# A minibinder against a strand and its flanking loops on TsaE

The surface to be covered consists of a β-strand, neighbouring loops and a stretch of helix on TsaE, a bacterial protein involved in tRNA threonylcarbamoyladenosine biosynthesis. Every structure and every effect on binding described here comes from computation, not measurement.

The target sequence is: MAAVWESPSEERTRELGAALGRVLQPGDVVGLVGELGSGKTTLVQGIARGGGARGYVASPTFTLVREYEGRLRLYHVDLFRLQPEDLEGIGFDDLLEADGAVLVEWADRAAGHLPADTLWVEVVGTGAEVRTFRVRPAGERARRLVDRWRAEVEAVGARPGR

The 73-residue starting binder is: MIFEVGDYVVSSDEIKSKEEIEEFAKEVFKEYRKDNPGFKRIFVKVRIPEEGLSVYFMDPEDFVKFIWEERKR

In silico complex, binder last:
């Protein structure tokens, strides 16, 4: 079942990401697709925070893999600089089997290498701040992840702010 | 900052020039290759404990850019 969310701001995008990060489990794989500047990095910042990452979270194009320690071990892989034939060289398959969740930016560059139950998220920007997130679970594990993500987003939205 | 790579523990504040970090990077990548002779590609893991962060590099130049240009500011 596909889901579509809209975010009016970077703050809301980070909140959506944080909700996902709180429910990710080891073995989950999330593939992010979207044009440069579409909001993938903002979503990643949220996911890392929700997973318990400390410190500054960035996605500079010159680093290939970042590992964040915390409640959830999170591997952030950015394939912007890579071609499919480069994936073996970075140990991509080993990262997918590591004890943690894997978040892949530019994931369409590795579509044939991702697990069949990957959660696909397309991020579409329509200007300065508005983003659309098209969520496509590619199997039962990913469908259950989307259910947990949706429930977490709803729980956060139902809690009174300060 | 303190970063860990292989058996090394280094303070970036003690690196006085870009040339020093460039030479260090070359030695680290050479040691990794010697320790992994059957591997086509070497990935050097740099750990920053105070941030709970690890970053993987396959080129000495990217390692230098990370330490010198991103973390020395």
């Amino acid at each position: 079942m596909a889901a579509v969310w809209e975010s009016p701001s970077e703050e809301r995008t980070r909140e959506l990401g944080a909700a996902l990060g709180r429910v990710l489990q080891p073995g989950d794989v999330v593939g992010l697709v979207g044009e440069l500047g579409s909001g993938k990095t903002t979503l990643v910042q949220g996911i890392a925070r929700g997973g318990g990452a400390r410190g500054y979270v960035a996605s500079p194009t010159f680093t290939l893999v970042r590992e964040y320690e915390g409640r959830l071990r999170l591997y952030h892989v950015d394939l912007f600089r890579l071609q499919p034939e480069d994936l073996e060289g970075i140990g991509f398959d080993d990262l997918l089997e590591a004890d943690g969740a894997v978040l892949v930016e530019w994931a369409d560059r590795a579509a044939g290498h991702l697990p069949a139950d990957t959660l696909w998220v397309e991020v579409v920007g329509t200007g300065a701040e508005v983003r659309t997130f098209r969520v496509r679970p590619a199997g039962e594990r990913a469908r259950r992840l989307v259910d947990r993500w949706r429930a977490e987003v709803e729980a956060v939205g139902a809690r009174p702010g300060r | 900052m303190i970063f860990e790579v292989g058996d090394y523990v280094v303070s970036s504040d003690e690196i006085k020039s870009k040339e020093e970090i460039e030479e260090f990077a070359k030695e680290v990548f050479k040691e990794y290759r010697k320790d992994n002779p059957g591997f086509k590609r070497i990935f050097v893991k740099v750990r920053i404990p105070e941030e709970g962060l690890s970053v993987y590099f396959m080129d000495p130049e990217d390692f230098v850019k990370f330490i010198w240009e991103e973390r020395k500011r």

Each design is compared with the parent sequence, meaning the best one so far. All replacements are in the binder. The starting binder has no reliably modelled position on the target, so there are no initial contacts to reason from.

## The binder's strands and nearby positions

F43I, in the loop before the third strand, is predicted to be deleterious. It exchanges an aromatic ring for a smaller, branched side chain, but neither version docks convincingly, so contacts cannot explain the result.

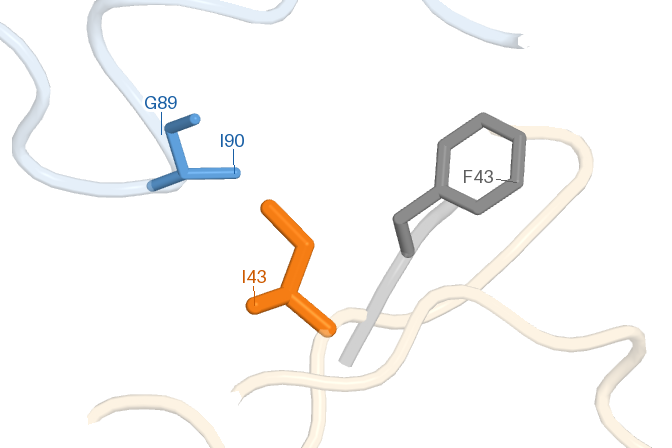
F43I near target Gly89 and Ile90, with the old binder overlaid on the new pose; the old side chain is gray, the new one orange and target residues blue. Here and below, any dashes link polar atoms that lie close in one sampled model; a bond that most other predictions lack is treated as absent in the text.

For E51D, in the loop between the third and fourth strands, the predicted effect is negative. The charge stays on a shorter side chain, and the binder's placement remains uncertain.

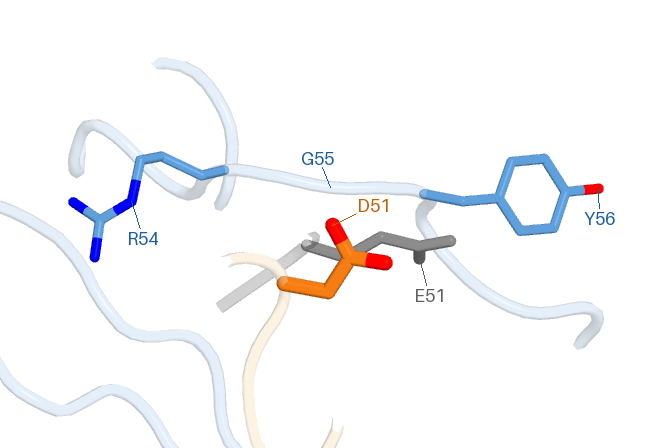
E51D with target Arg54, Gly55 and Tyr56.

R47V/Y56H/F57G scores below the parent sequence. It removes a charge from the third strand and shrinks adjacent aromatics in the fourth. Glycine generally destabilizes strands, but there is no trustworthy complex in which to trace a cause.

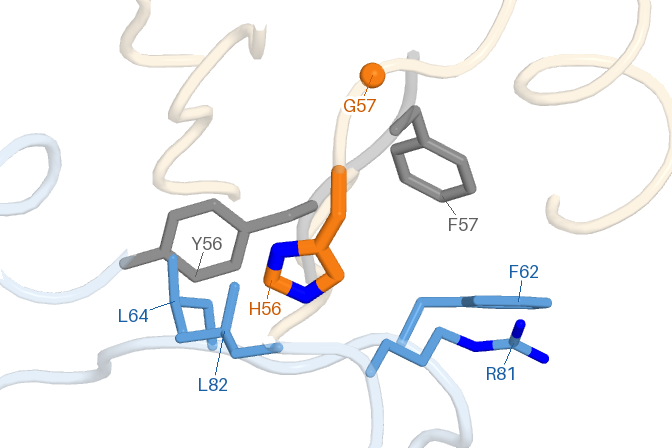
Y56H/F57G with target Phe62, Leu64, Arg81 and Leu82, the old binder overlaid on the new pose.

K45N/R47E/L53N is predicted to weaken binding. The third strand becomes more negative and the fourth loses a hydrophobic side chain, while the binding site stays unresolved.

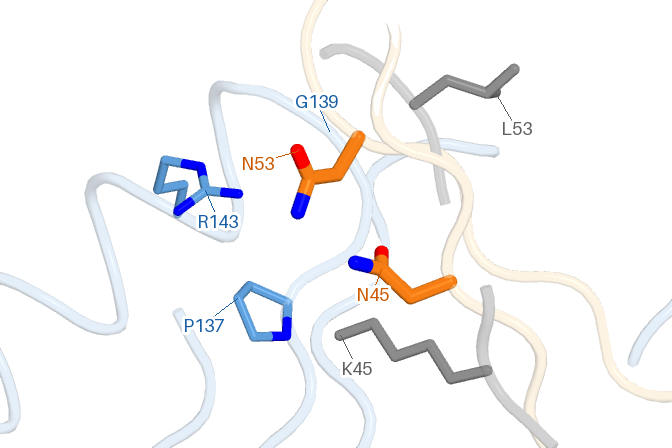
K45N/L53N with target Pro137, Gly139 and Arg143, the old binder overlaid on the new pose.

The predicted effect of E51Y/Y56N/M58V is negative. An aromatic ring is added before the fourth strand, another is removed within it, and the following loop gains a valine. No dependable interface forms.

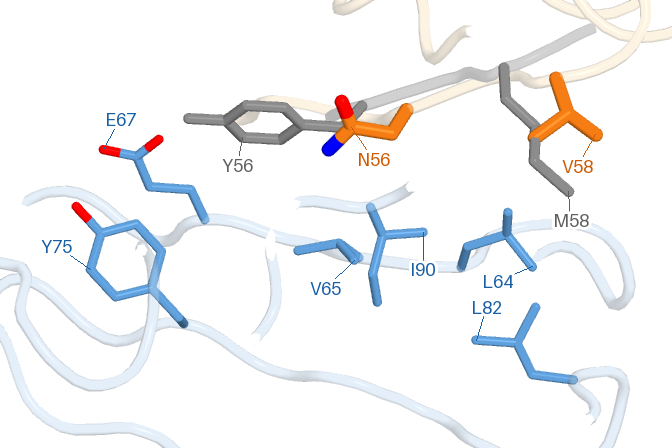
Y56N/M58V with target Leu64, Val65, Glu67, Tyr75, Leu82 and Ile90.

R47K/L53F/E70A is predicted to be damaging. The strand replacements conserve charge and hydrophobicity, and the second helix loses an acid, but the model offers no reliable contacts to interpret.

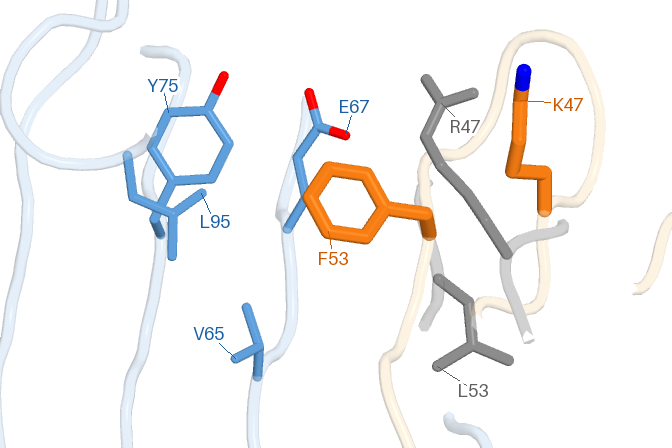
R47K/L53F with target Val65, Glu67, Tyr75 and Leu95, the old binder overlaid on the new pose.

E50D/E51D/F66L scores below the parent sequence. It shortens neighbouring loop acids and takes a ring from the second helix, leaving the docking in doubt.

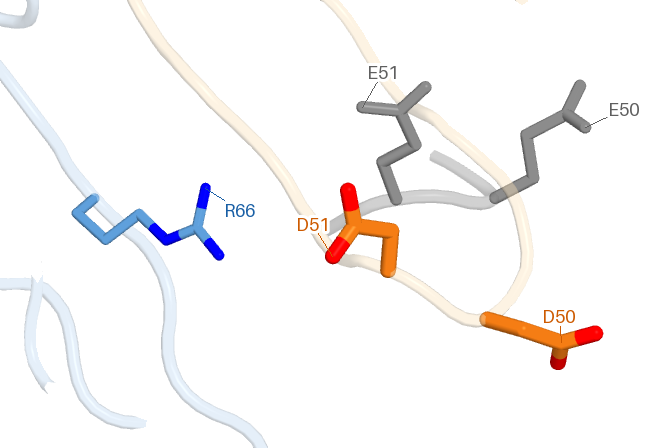
E50D/E51D with target Arg66, the old binder overlaid on the new pose.

G52L, at the start of the fourth strand, is predicted to be neutral and is not kept. The binder is poorly placed with either residue, so this says little about the room available for leucine in a complex.

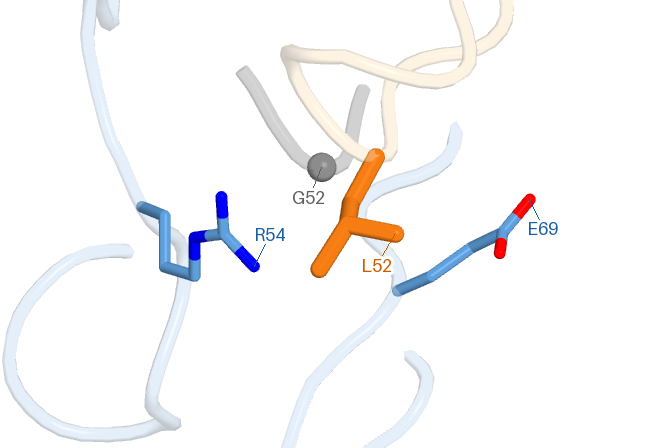
G52L with target Arg54 and Glu69.

L53E is predicted to be deleterious. It puts a charge at a hydrophobic position in the fourth strand, with no credible pose to show why that matters. The starting binder is still the parent sequence.

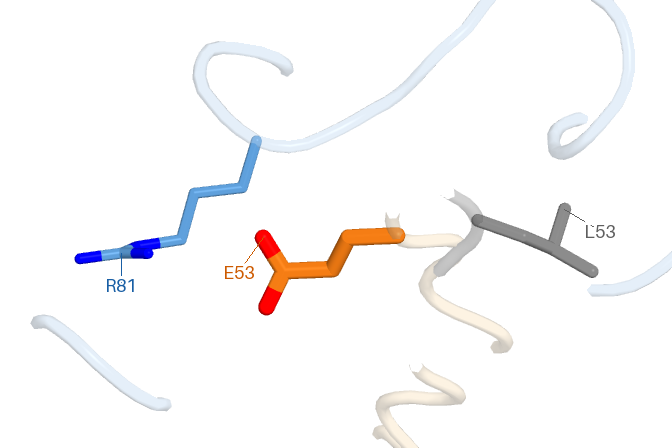
L53E with target Arg81, the old binder overlaid on the new pose.

## The binder's loops and helices

F24L/F43I/M58Y is predicted to be strongly beneficial and becomes the parent sequence. The binder now takes a defined position. Its Tyr58, in the loop after the fourth strand, rests against target Leu64 and Ile90, and its Ile43 grazes target Ile90. Leu24, in the binder's first helix, makes no persistent target contact.

A broad ring against aliphatic side chains could plausibly anchor the complex. Still, no replacement can be credited individually, and F43I alone was unfavorable in the starting background.

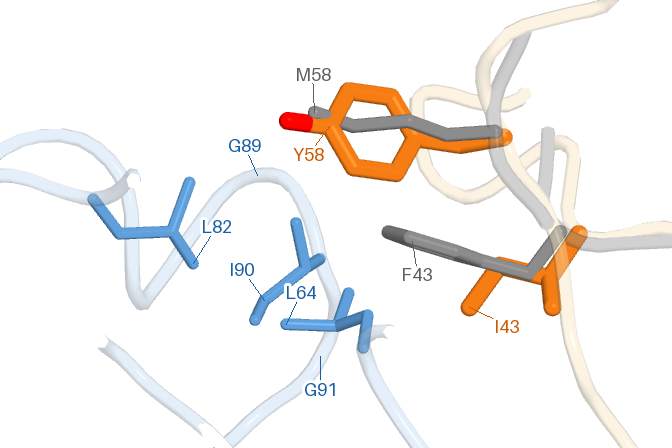
F43I/M58Y with target Leu64, Leu82, Gly89, Ile90 and Gly91.

For K40Q/E50G/E70S, the predicted effect is negative. Glutamine gives up the salt bridge from binder loop residue Lys40 to target Glu88, and serine loses the hydrogen bond from binder helix residue Glu70 to target Ser59. Binder position 50 only brushes target Arg54 either way. Elsewhere, binder Arg47 loses its salt bridge to target Glu69, and binder Glu51 separates from target Gly55 and Tyr56. These losses may outweigh a new backbone hydrogen bond to target Leu64 and added packing against target Ser59.

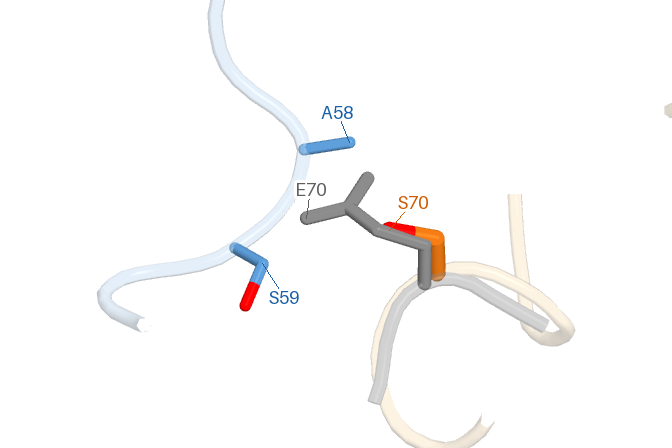
E70S with target Ala58 and Ser59.

F39R/R41L/E70I is predicted to be advantageous and is carried forward. In the binder's loop, position 39 stays without steady target contact, while Leu41 settles against target Gly89, which arginine only skimmed. Binder Ile70 trades the hydrogen bond to target Ser59 for contact with target Val57.

Binder Glu51 and Leu53 also close in on that valine, and binder Tyr56 gains a backbone hydrogen bond to target Leu64, although some contacts with target Gly55 and Tyr56 disappear. Better burial of nonpolar surface is a reasonable inference for the replacements as a group.

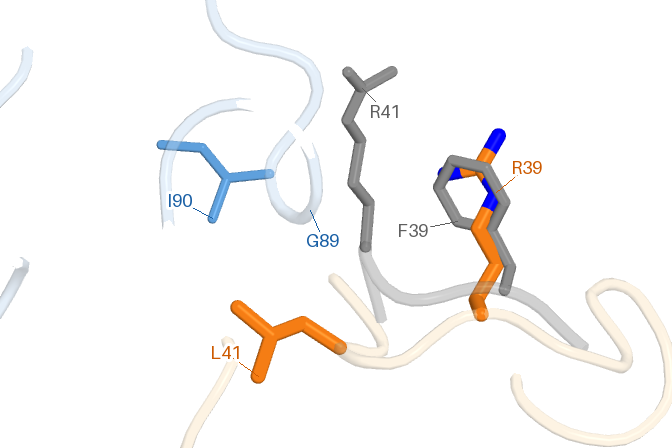
F39R/R41L with target Gly89 and Ile90, the old binder overlaid on the new pose.

F66R, in the second helix, is predicted to be severely damaging. Binder Phe66 lies across target Ser59, Thr61 and Thr63, and with arginine the complex is no longer reliably placed. A flexible, charged side chain is probably a poor substitute for a flat ring over these small residues.

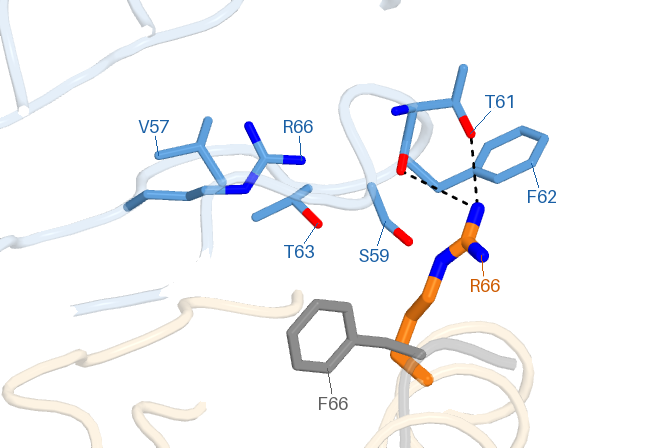
F66R with target Val57, Ser59, Thr61, Phe62, Thr63 and Arg66.

## The binder's sheet and its flanks

R47Y is predicted to be tolerated, with no clear gain, so arginine stays. The salt bridge from this third-strand position to target Glu69 gives way to a hydrogen bond and packing with the same glutamate. A positive charge appears dispensable here when another interaction takes its place.

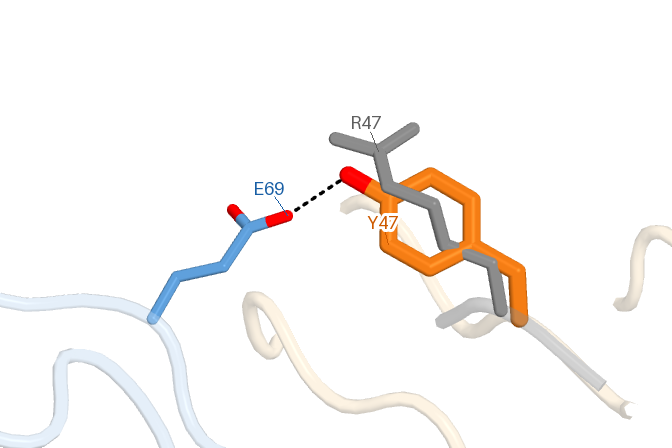
R47Y with target Glu69.

L41I/K45V/L53E scores below the parent sequence. Binder Ile41 reaches target Ile90 as well as Gly89, but Val45 loses the lysine's salt bridge to target Glu67. Binder Glu53 keeps leucine's contacts with target Val57 and Tyr68, hydrogen bonds to the Val57 backbone, and turns packing against target Arg66 into a salt bridge.

The lost ion pair and the cost of partly burying a carboxylate may outweigh these additions, though the replacements are not separated in this background. New polar contacts do not guarantee a better prediction.

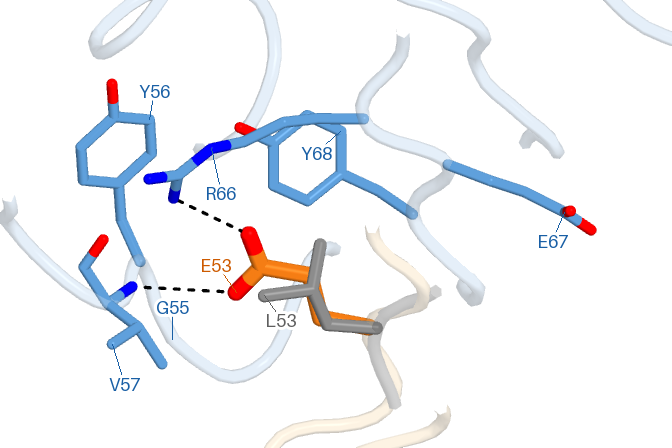
L53E with target Gly55, Tyr56, Val57, Arg66, Glu67 and Tyr68.

L41T/S54R/Y56K is predicted to weaken binding sharply. In the parent sequence, binder Ser54 and Tyr56 pair the fourth strand with the target's strand through backbone hydrogen bonds to Leu64, Val65 and Glu67. The tyrosine also covers target Val65 and hydrogen bonds to Glu67, while binder Leu41 touches target Gly89. After the replacements, the docking is unreliable. Long, charged side chains may disturb the strand pairing, and the more polar threonine may contribute.

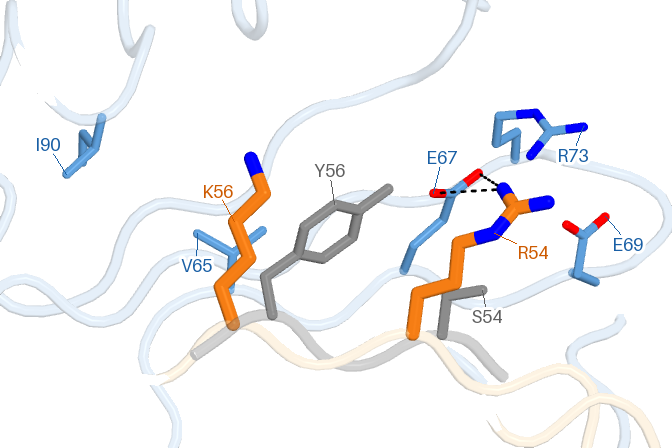
S54R/Y56K with target Val65, Glu67, Glu69, Arg73 and Ile90.

## The binder's second helix and loop positions

The predicted effect of R47Y/K65M/E69D is strongly negative. The defined pose is lost, including the salt bridge from binder Arg47 to target Glu69. In the parent's second helix, Lys65 leans on target Thr61, and the binder's own Glu69 hydrogen bonds to target Ser59 and Thr61 while touching Pro60. Since R47Y alone is tolerated, suspicion falls on the helix replacements. Aspartate may be too short for those hydrogen bonds, but its effect cannot be separated from methionine's.

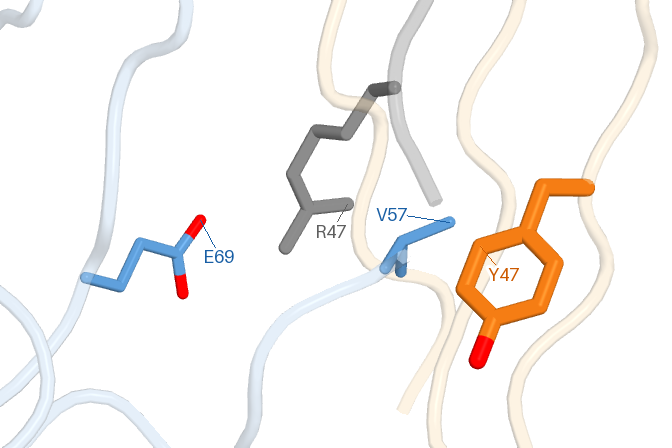
R47Y with target Val57 and Glu69, the variant overlaid on the parent's pose.

F66N scores far below the parent sequence. Asparagine hydrogen bonds to target Ser59 but loses the ring's packing across target Ser59, Thr61 and Thr63. Despite small gains elsewhere, binder Tyr58 leaves target Phe62, binder Glu69 leaves target Pro60, and binder Pro49 loses its backbone hydrogen bond to target Arg54. Together with F66R, this suggests that the site favors a broad nonpolar face, even though the target side chains beneath it carry hydroxyls.

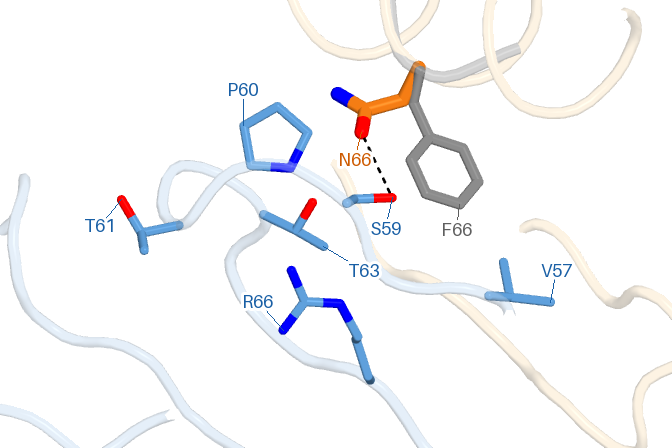
F66N with target Val57, Ser59, Pro60, Thr61, Thr63 and Arg66.

L41F is predicted to be beneficial and is adopted. Where leucine meets only target Gly89, phenylalanine spans target Asp86, Gly89 and Ile90, and neighbouring binder Lys40 gains a salt bridge to Asp86. Glycine has no side chain, so it probably leaves a shallow patch on the target helix that a ring covers well.

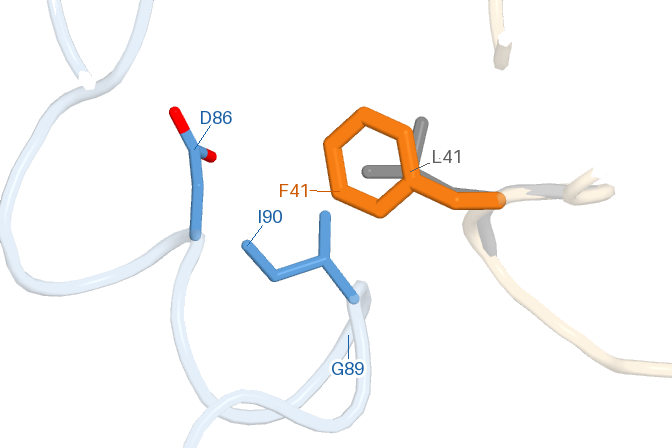
L41F with target Asp86, Gly89 and Ile90.

## What TsaE wants from a binder

The best design carries F24L/F39R/R41F/F43I/M58Y/E70I relative to the start. It scores far above the starting binder and has a confidently modelled interface.

Its sequence is: MIFEVGDYVVSSDEIKSKEEIEELAKEVFKEYRKDNPGRKFIIVKVRIPEEGLSVYFYDPEDFVKFIWEIRKR

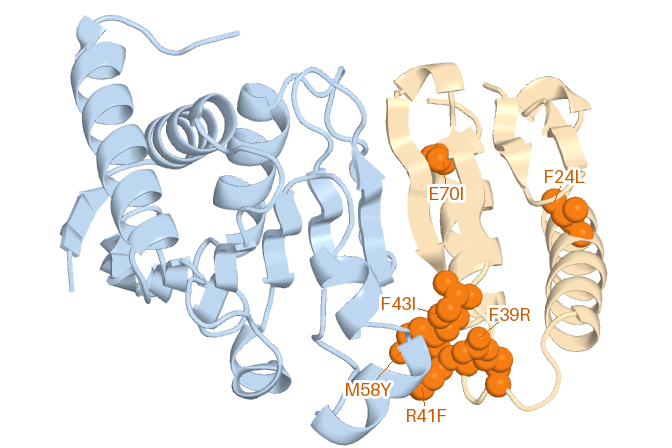
The final complex, with the target pale blue, the binder pale orange and side chains that differ from the start as orange spheres.

The predictions favor a binder that extends the target's sheet. Binder Gly52, Ser54 and Tyr56 make backbone hydrogen bonds along target Leu64 to Glu69, with the tyrosine ring over Val65. Beside them, binder Lys45 pairs with target Glu67, and position 47 engages target Glu69 about equally well as arginine or tyrosine.

Nonpolar packing is favored on both flanks. On one, binder Phe41 and Ile43 cover the target helix around Gly89 and Ile90, and binder Tyr58 meets target Phe62, Leu64 and Leu82. On the other, binder Leu53 and Ile70 surround target Val57, and binder Phe66 covers target Ser59, Thr61 and Thr63. Single replacements give the clearest support for phenylalanine at positions 41 and 66. Polar contacts complete the interface, including binder Lys40 with target Asp86, binder Asp62 with target Arg81, and binder Glu69 with target Ser59 and Thr61.

The predictions most clearly disfavor a polar or charged residue at binder position 66. With less certainty, because the evidence comes from combined replacements or uncertain poses, they also argue against long cations at 54 and 56, an acid at 53, shortening the binder's Glu69, and removing the lysines at 40 and 45.